# A minibinder for a YfiR family protein

The surface our binder covers on this YfiR family protein from Burkholderiales has three parts: a helical face where arginines flank hydrophobic side chains, the strands beside it, and a loop rich in alanine and proline. Every structure and outcome here comes from computer prediction, with no laboratory measurement behind it.

The target sequence is: MSGTGATIAGLMTEPAAVMGLALSRRRPCRPLAGSAAWRRLAAWSASLLLMCCAAGASAQVAATPASAPTVDEAKAAHLHRFAGFVEWPAASFSSPDAPIVVGVVGSPSLHKDLSLVVAGRLVQNRAIQVVELSEPRQVAGVHMLMITRGAAKRASEWLAACKGQPVLTVTDIPQGLERGAALGFVETEGRLRFEASVPAAEGAGVRLSSRLLSLAERVVK

The 90-residue binder starts as: MEITKRVYLDDDIIYEAHIRYYSGSESGMPKFEVDILYYDKEKKEWLPLELSDDKENEIWEITMKLEKNGLEEKAEEALDEIIDIVLSNQ

Structure prediction before any mutation:
């Protein structure tokens, strides 16, 4: 198993590698295996001496703290992690290696941020495919649908289109759970949090892990 | 804020674990970031350590609890727990 999903998100927010670039930077371990026979001789002697000198924090000098993430970057990170705590019916996937499809409605910026976060990563041994949707009928084959505030006027149409389909609905529109979404983002005291509705998830045939529910600000039912 | 811990193993394997806290600002949300690096002797550089999906999820749960409750003062304790997760066998 590639362990692509094992990359720690923490370094993903470095200035030079915040979004998908951070994910690319986190993956050099694989491509660096080529043709480096000469480096083995240099590595054994120089590495040991340099490590003694670097016992302080010299390797840390290049890591300048990035600024705090934007709201959309934080939401993208959450959506990525949500996918690891959700169980969809096996029939919702066309093959054992079919991607988890995440639809984004009403926010090109969130679509971009999520696409960068998930690039080159696996969740539940599946890639995540992020798609921007413009019409409710496009939810066929989607596993997670993010209905943003930019789609608030048509939110009920999007939620209705997901009925009878194994689609996890997520929204940042106020009172999202009362609108029928399974997960709703909320901001409390300047922090991004989320709420969960077990009946809405179960109604879609999607199971939320108890570990995810323990992290929610509020759980209905 | 940043806390770093370096771990030396019996086989000359060296890990370095970082936890960074970014406080909320006018343009950003507060966040904890975690980085786990290993030293590649052949390349003479620190490289990101690939972790299993389960370990990444466990680490995310720890950081979410800190973020949700605003517990930046517990970052060092959390990093110790994260190191235990990294070193555990699956």
């Amino acid at each position: 198993m590639s362990g692509t999903g094992a990359t720690i998100a923490g370094l993903m927010t470095e200035p030079a590698a915040v979004m998908g670039l951070a994910l690319s930077r986190r993956r050099p371990c694989r491509p660096l295996a080529g043709s480096a026979a000469w480096r083995r001789l240099a590595a054994w002697s120089a590495s040991l001496l340099l490590m003694c000198c670097a016992a302080g924090a010299s390797a840390q000098v290049a890591a300048t703290p990035a600024s705090a993430p934007t709201v959309d970057e934080a939401k993208a990170a959450h959506l990525h992690r949500f996918a690891g705590f959700v169980e969809w019916p096996a029939a919702s996937f066309s093959s054992p290696d079919a991607p988890i499809v995440v639809g984004v409605v009403g926010s090109p910026s969130l679509h971009k941020d999520l696409s960068l976060v998930v690039a080159g990563r696996l969740v539940q041994n599946r890639a995540i495919q992020v798609v921007e949707l413009s019409e409710p009928r496009q939810v066929a084959g989607v596993h997670m649908l993010m209905i943003t505030r930019g789609a608030a006027k048509r939110a009920s149409e999007w939620l209705a289109a997901c009925k009878g389909q194994p689609v996890l609905t997520v929204t940042d529109i106020p009172q999202g759970l009362e609108r029928g979404a399974a997960l709703g983002f909320v901001e409390t005291e300047g922090r991004l949090r989320f709420e969960a509705s077990v009946p809405a998830a179960e109604g879609a045939g999607v199971r939320l892990s108890s570990r995810l529910l323990s992290l929610a600000e509020r759980v209905v039912k | 804020m940043e806390i770093t811990k370096r771990v030396y193993l019996d086989d000359d394997i060296i890990y370095e674990a970082h936890i960074r806290y970014y406080s909320g600002s006018e343009s950003g949300m507060p966040k904890f970031e975690v980085d786990i690096l290993y030293y590649d002797k052949e390349k003479k550089e620190w490289l990101p350590l690939e972790l299993s999906d389960d370990k990444e999820n466990e680490i995310w749960e720890i950081t979410m609890k800190l973020e949700k409750n605003g517990l930046e003062e517990k970052a060092e304790e959390a990093l110790d727990e994260i190191i235990d997760i990294v070193l555990s066998n699956q």

At the outset, the binder's first helix lays Trp60 against the target's Arg81, Phe85, Leu212 and Leu215. On either side, binder Glu56 and Glu61 form salt bridges with target Arg81 and Arg211. Binder Met29 rests between target Val71, Ala74 and Leu192, its backbone hydrogen-bonded to target Pro69. Every replacement is made in the binder, starting from the running best.

1. We begin with Glu56 to Leu, Glu67 to Trp and Lys68 to Arg, and predicted affinity decreases. Before, Glu56 paired with target Arg81, while the backbones of Glu67 and Lys68 hydrogen-bonded to target Arg191 and Arg193. Now the binder cannot be placed reliably. Leucine cannot make a salt bridge, which may matter, but the three effects are inseparable. We keep the starting design.

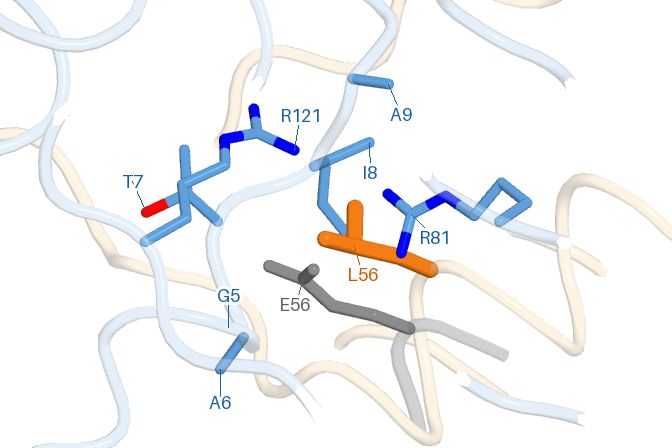
Glu56 to Leu, overlaid on the earlier pose near target Arg81 and Arg121, with the old side chain gray, the new one orange and target residues blue. Each close-up shows one of several predicted models, with close polar atoms joined by dashes; the text counts only contacts that most of the models share.

2. Next come Leu9 to Gln, Glu50 to Gln and Leu87 to Lys, and this candidate outperforms in silico. None of these positions had a lasting target contact, and afterwards only Gln50 grazes target Arg40. The binder adopts a different pose, but the contacts do not explain the gain. All three replacements enter the running best.

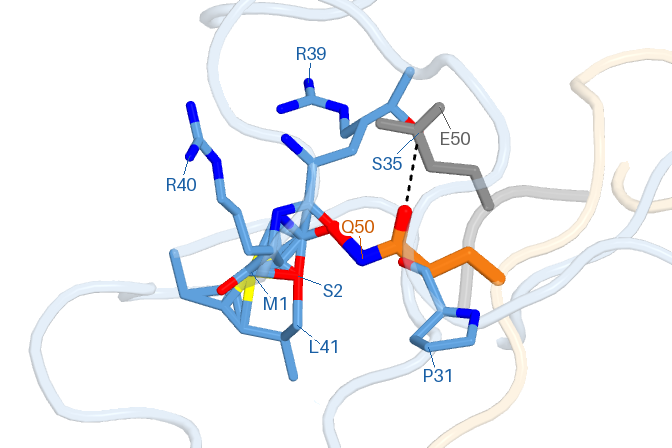
Glu50 to Gln, with target Arg39, Arg40 and Leu41.

3. Leu51 to Tyr, on its own, is predicted to be severely damaging. This loop leucine makes no persistent contact with the target, yet with tyrosine there is no dependable pose. Perhaps the larger ring disturbs the loop leading into the interface helix. Leucine stays.

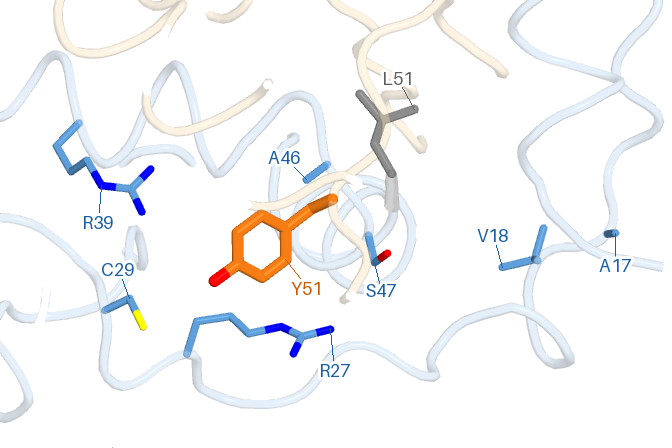
Leu51 to Tyr, with target residues including Val18, Arg27 and Arg39.

4. One position along, Ser52 to Val comes out far behind in the prediction. Serine has no regular target partner, and the valine candidate has no trustworthy placement. Serine often caps the start of a helix with its hydroxyl, which valine cannot do, so the cause may lie within the binder. We retain serine.

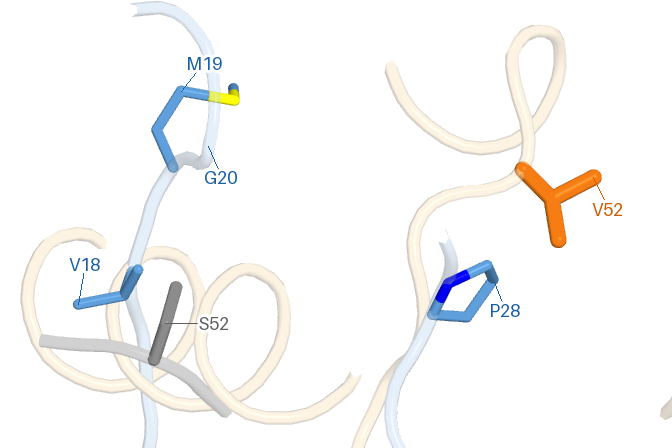
Ser52 to Val, overlaid on the earlier pose near target Val18, Met19 and Pro28.

5. With Gly28 to Lys, predicted affinity increases. Glycine only brushed the target loop at Ala68, Pro69 and Thr70. In a new pose, lysine lies along those residues and hydrogen-bonds to the backbone of Ala68. Its long chain plausibly supplies the surface that glycine lacked. Lys28 is carried forward.

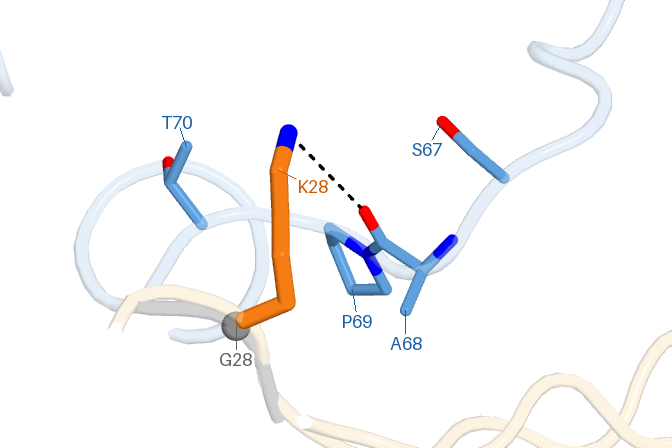
Gly28 to Lys, with the old binder overlaid on the new pose beside target Ala68, Pro69 and Thr70.

6. Ile13 to Gly together with Asp54 to Glu is predicted to be advantageous. Position 13, in a strand, stays clear of the target. Asp54 had no steady partner, whereas Glu54 forms a salt bridge with target Arg211. As the pose adjusts, binder Glu56 also pairs with target Arg121. Glutamate's longer reach is an attractive explanation, although it is not tested alone. Both replacements join the running best.

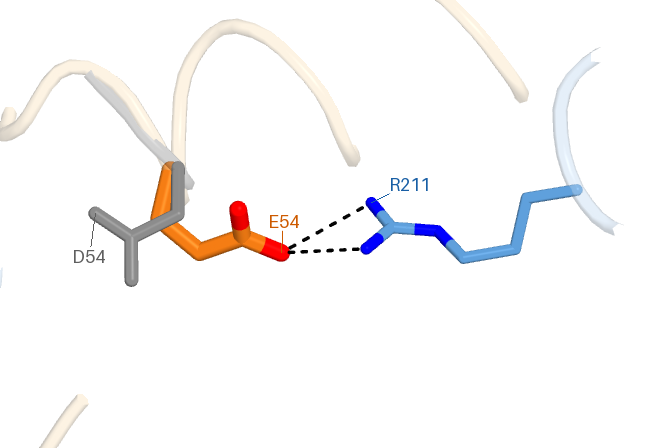
Asp54 to Glu, with the old binder overlaid on the new pose beside target Arg211.

7. Now take Ile36 to Asp, Glu56 to Lys and Glu67 to Lys: the candidate underperforms badly in silico. Glu56 was paired with target Arg81 and Arg121, and Glu67 with target Arg193, while Ile36 sat in a strand without target contact. No reliable complex emerges. Lysines facing arginines could repel, and aspartate could unsettle the binder's sheet. We discard the set.

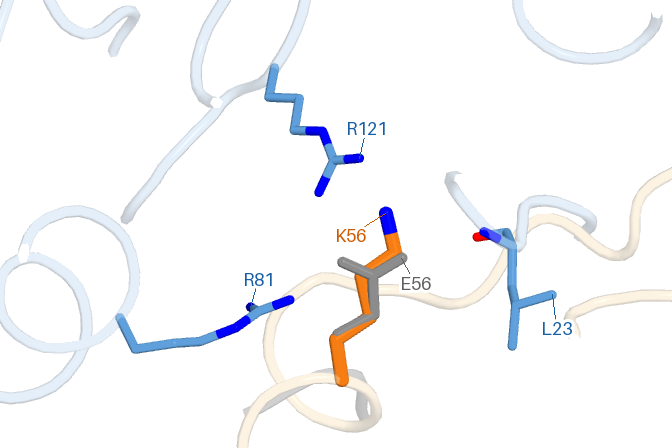
Glu56 to Lys, overlaid on the earlier pose near target Arg81 and Arg121.

8. Tyr15 to His with His18 to Ala is predicted to be tolerated, with essentially no change. The pose moves, but neither strand position engages the target before or after, which fits a neutral result. The running best stands.

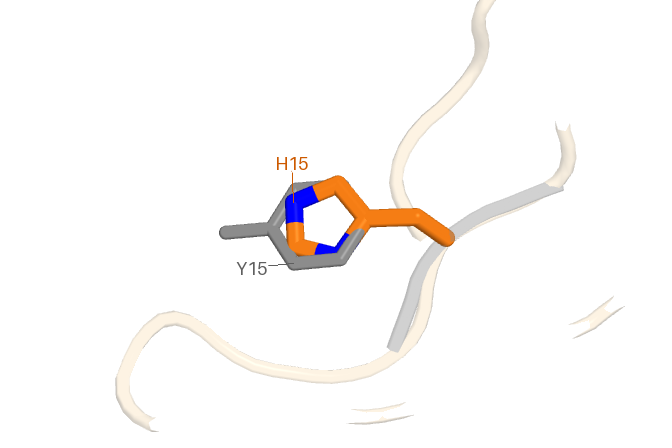
Tyr15 to His, with the old binder overlaid on the new pose and no target residue close enough to draw.

9. Here is Glu56 to Lys by itself, and predicted affinity decreases. The salt bridges to target Arg81 and Arg121 give way to a glancing touch on Arg81. Binder Met29 gains contact with target Glu187 in the shifted pose, but that does not compensate. We can infer that this position favors a negative charge, consistent with the earlier candidates that removed it. Glu56 remains.

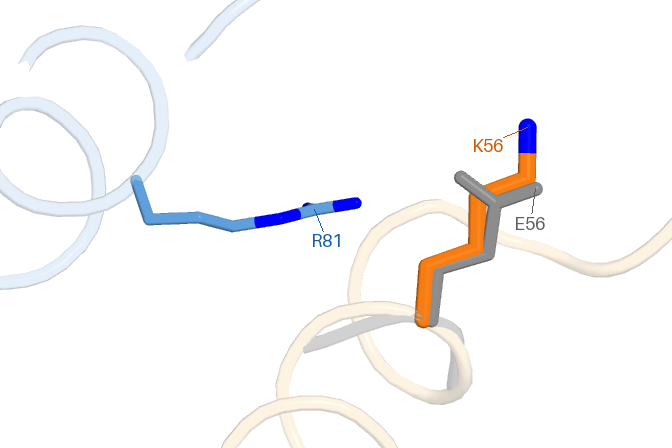
Glu56 to Lys, with the old binder overlaid on the new pose beside target Arg81.

10. The combination of Leu49 to Phe, Met64 to Asn and Lys65 to Leu falls far behind in the prediction. Met64 and Lys65 both leaned on target Leu215, while Leu49 had no stable contact. The candidate's placement is now uncertain. A short, polar asparagine seems a poor substitute for methionine against leucine, but we cannot single it out. None of the three is kept.

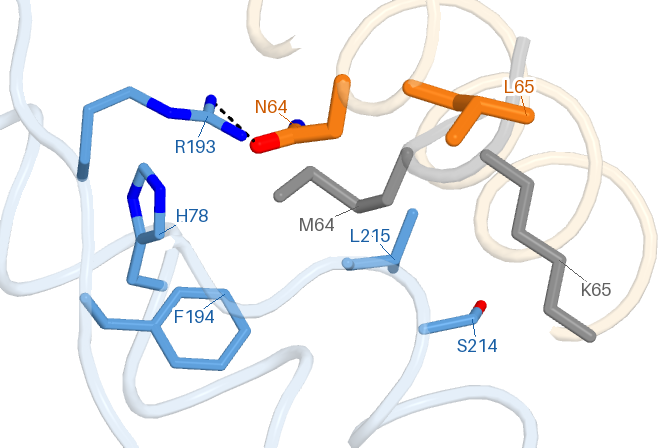
Met64 to Asn and Lys65 to Leu, with target His78, Phe194 and Leu215.

11. Lys65 to Arg and Lys68 to Arg leave predicted affinity about level. Position 65 loosens its contact with target Leu215. Position 68 goes from light contact to hydrogen bonds with the target backbone at Ser214, Leu215 and Ala216, and its own backbone bonds to target Arg193. Binder Met64 also meets target Phe194 as the pose shifts. Gains and losses may cancel, so extra hydrogen bonds need not mean a better design. The lysines stay.

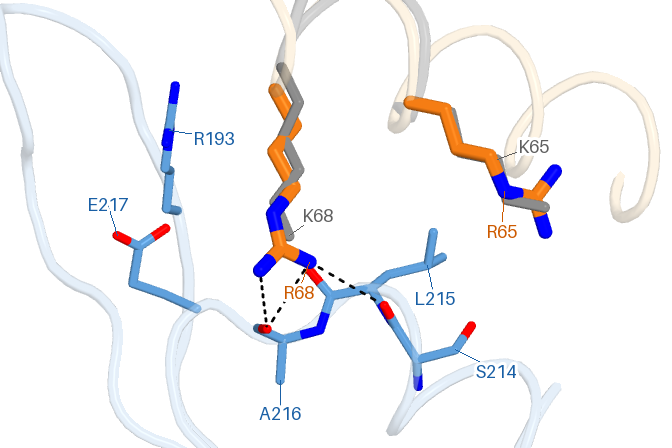
Lys65 to Arg and Lys68 to Arg, with the old binder overlaid on the new pose near target Arg193 and Ser214 through Glu217.

12. Gly70 to Asn comes out ahead in the prediction. Neither residue holds a contact with the target, though the binder takes a different pose. An effect on the loop after the interface helix is possible, but the contacts offer no explanation. Asn70 becomes part of the running best.

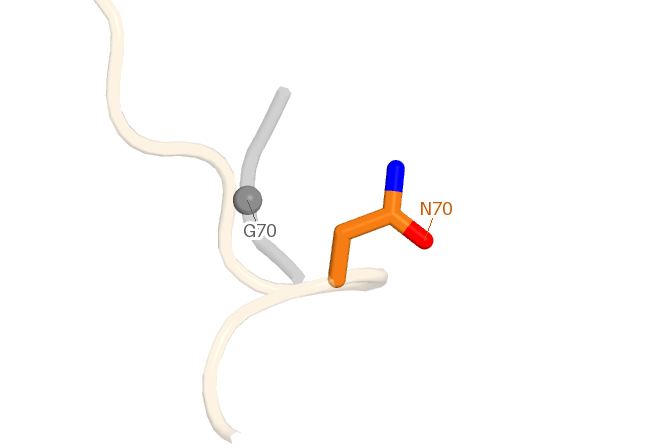
Gly70 to Asn, with the old binder overlaid on the new pose and no target residue within drawing range.

13. The candidate with Tyr22 to Arg and Gln50 to Asn underperforms in silico. Tyrosine lay against target Ser67 and Ala68; arginine contacts Ala66 and Ala68 and hydrogen-bonds to the Ala66 backbone. Gln50, which by now rests on target Trp38, loses that contact when shortened to asparagine. The pose shifts and binder Met64 reaches target His78. Losing either the aromatic ring or the tryptophan contact could be responsible, and we keep neither replacement.

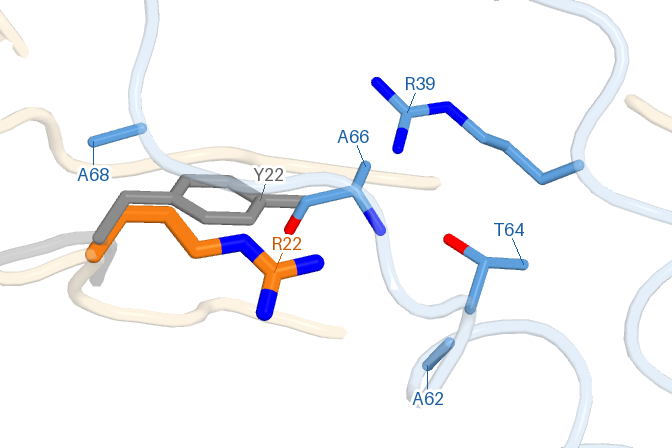
Tyr22 to Arg, with the old binder overlaid on the new pose near target Thr64, Ala66 and Ala68.

14. With Glu33 to Thr and Trp60 to Asp, predicted affinity decreases sharply. Glu33 only skimmed target Pro65, but Trp60 nestled among target Arg81, Phe82, Phe85, Leu212 and Leu215. Afterwards no convincing pose is found. Putting a small, charged side chain into that largely hydrophobic patch is the likelier cause, though it is not isolated. The running best is unchanged.

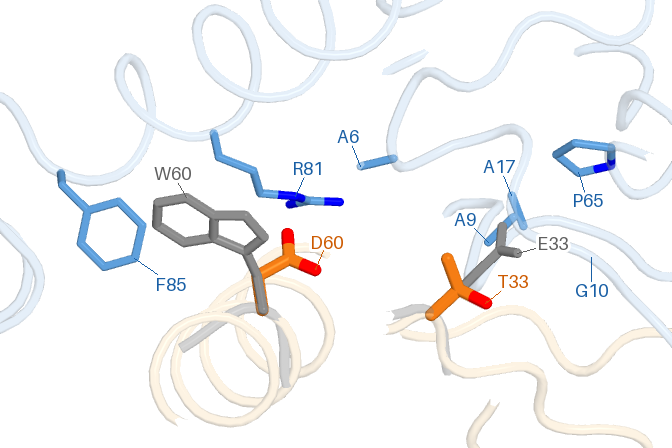
Trp60 to Asp and Glu33 to Thr, overlaid on the earlier pose with target Pro65, Arg81 and Phe85.

15. Ser27 to Val with Lys65 to Asn is predicted to be highly damaging. Position 27 keeps its faint contact with target Pro69 through Val71, while Asn65 scarcely reaches target Leu215. In the shifted pose, binder Leu66 loses its backbone hydrogen bond to target Arg191. Binder Met64 gains target His78, and binder Lys68 presses against the like-charged target Arg193. That rearrangement may explain the loss, but we cannot assign it to one replacement. Both are dropped.

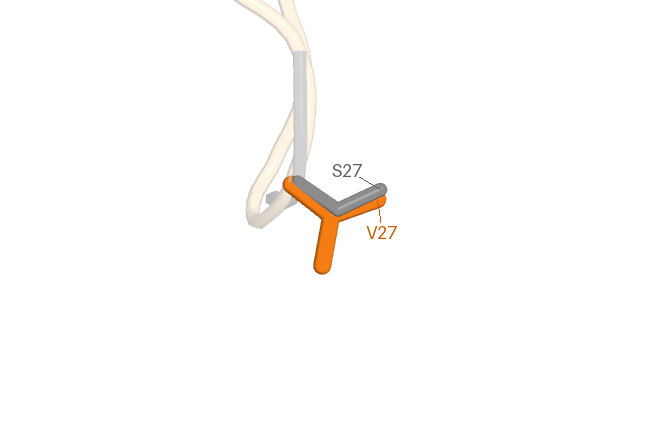
Ser27 to Val, with the old binder overlaid on the new pose and no target residue near enough to show.

The overall best is candidate 12, which carries Leu9 to Gln, Ile13 to Gly, Gly28 to Lys, Glu50 to Gln, Asp54 to Glu, Gly70 to Asn and Leu87 to Lys. It comes out far ahead of the start in the prediction, and its interface is modelled with confidence.

Its sequence is: MEITKRVYQDDDGIYEAHIRYYSGSESKMPKFEVDILYYDKEKKEWLPLQLSDEKENEIWEITMKLEKNNLEEKAEEALDEIIDIVKSNQ

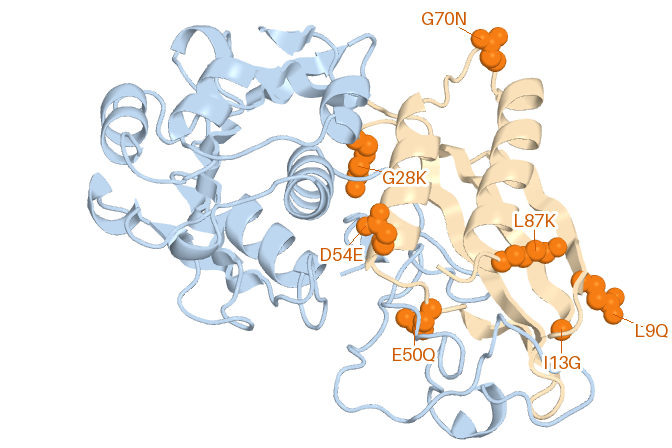
The final complex, with the target pale blue, the binder pale orange and side chains that differ from the start as orange spheres.

So what does this target want? The predictions favor a hydrophobic center, with binder Trp60 against the target's phenylalanines and leucines, and the long chains of Met64 and Lys65 against target Leu215. Around it they favor acids: binder Asp53 and Glu56 toward target Arg81, Glu56 also toward Arg121, and Glu54 and Glu61 toward Arg211. Along the target loop from Ser67 to Thr70, they favor the broad or long side chains of binder Tyr22 and Lys28. Binder Met29 links that loop to the target's strands, and the backbones of Met64 and Leu66 hydrogen-bond to target Arg193 and Arg191.

The predictions argue against a positive charge at binder position 56 and, from combined replacements only, against short polar residues at 60, 64 and 65. They also disfavor tyrosine at 51 and valine at 52, where the original residues make no steady contact with the target at all.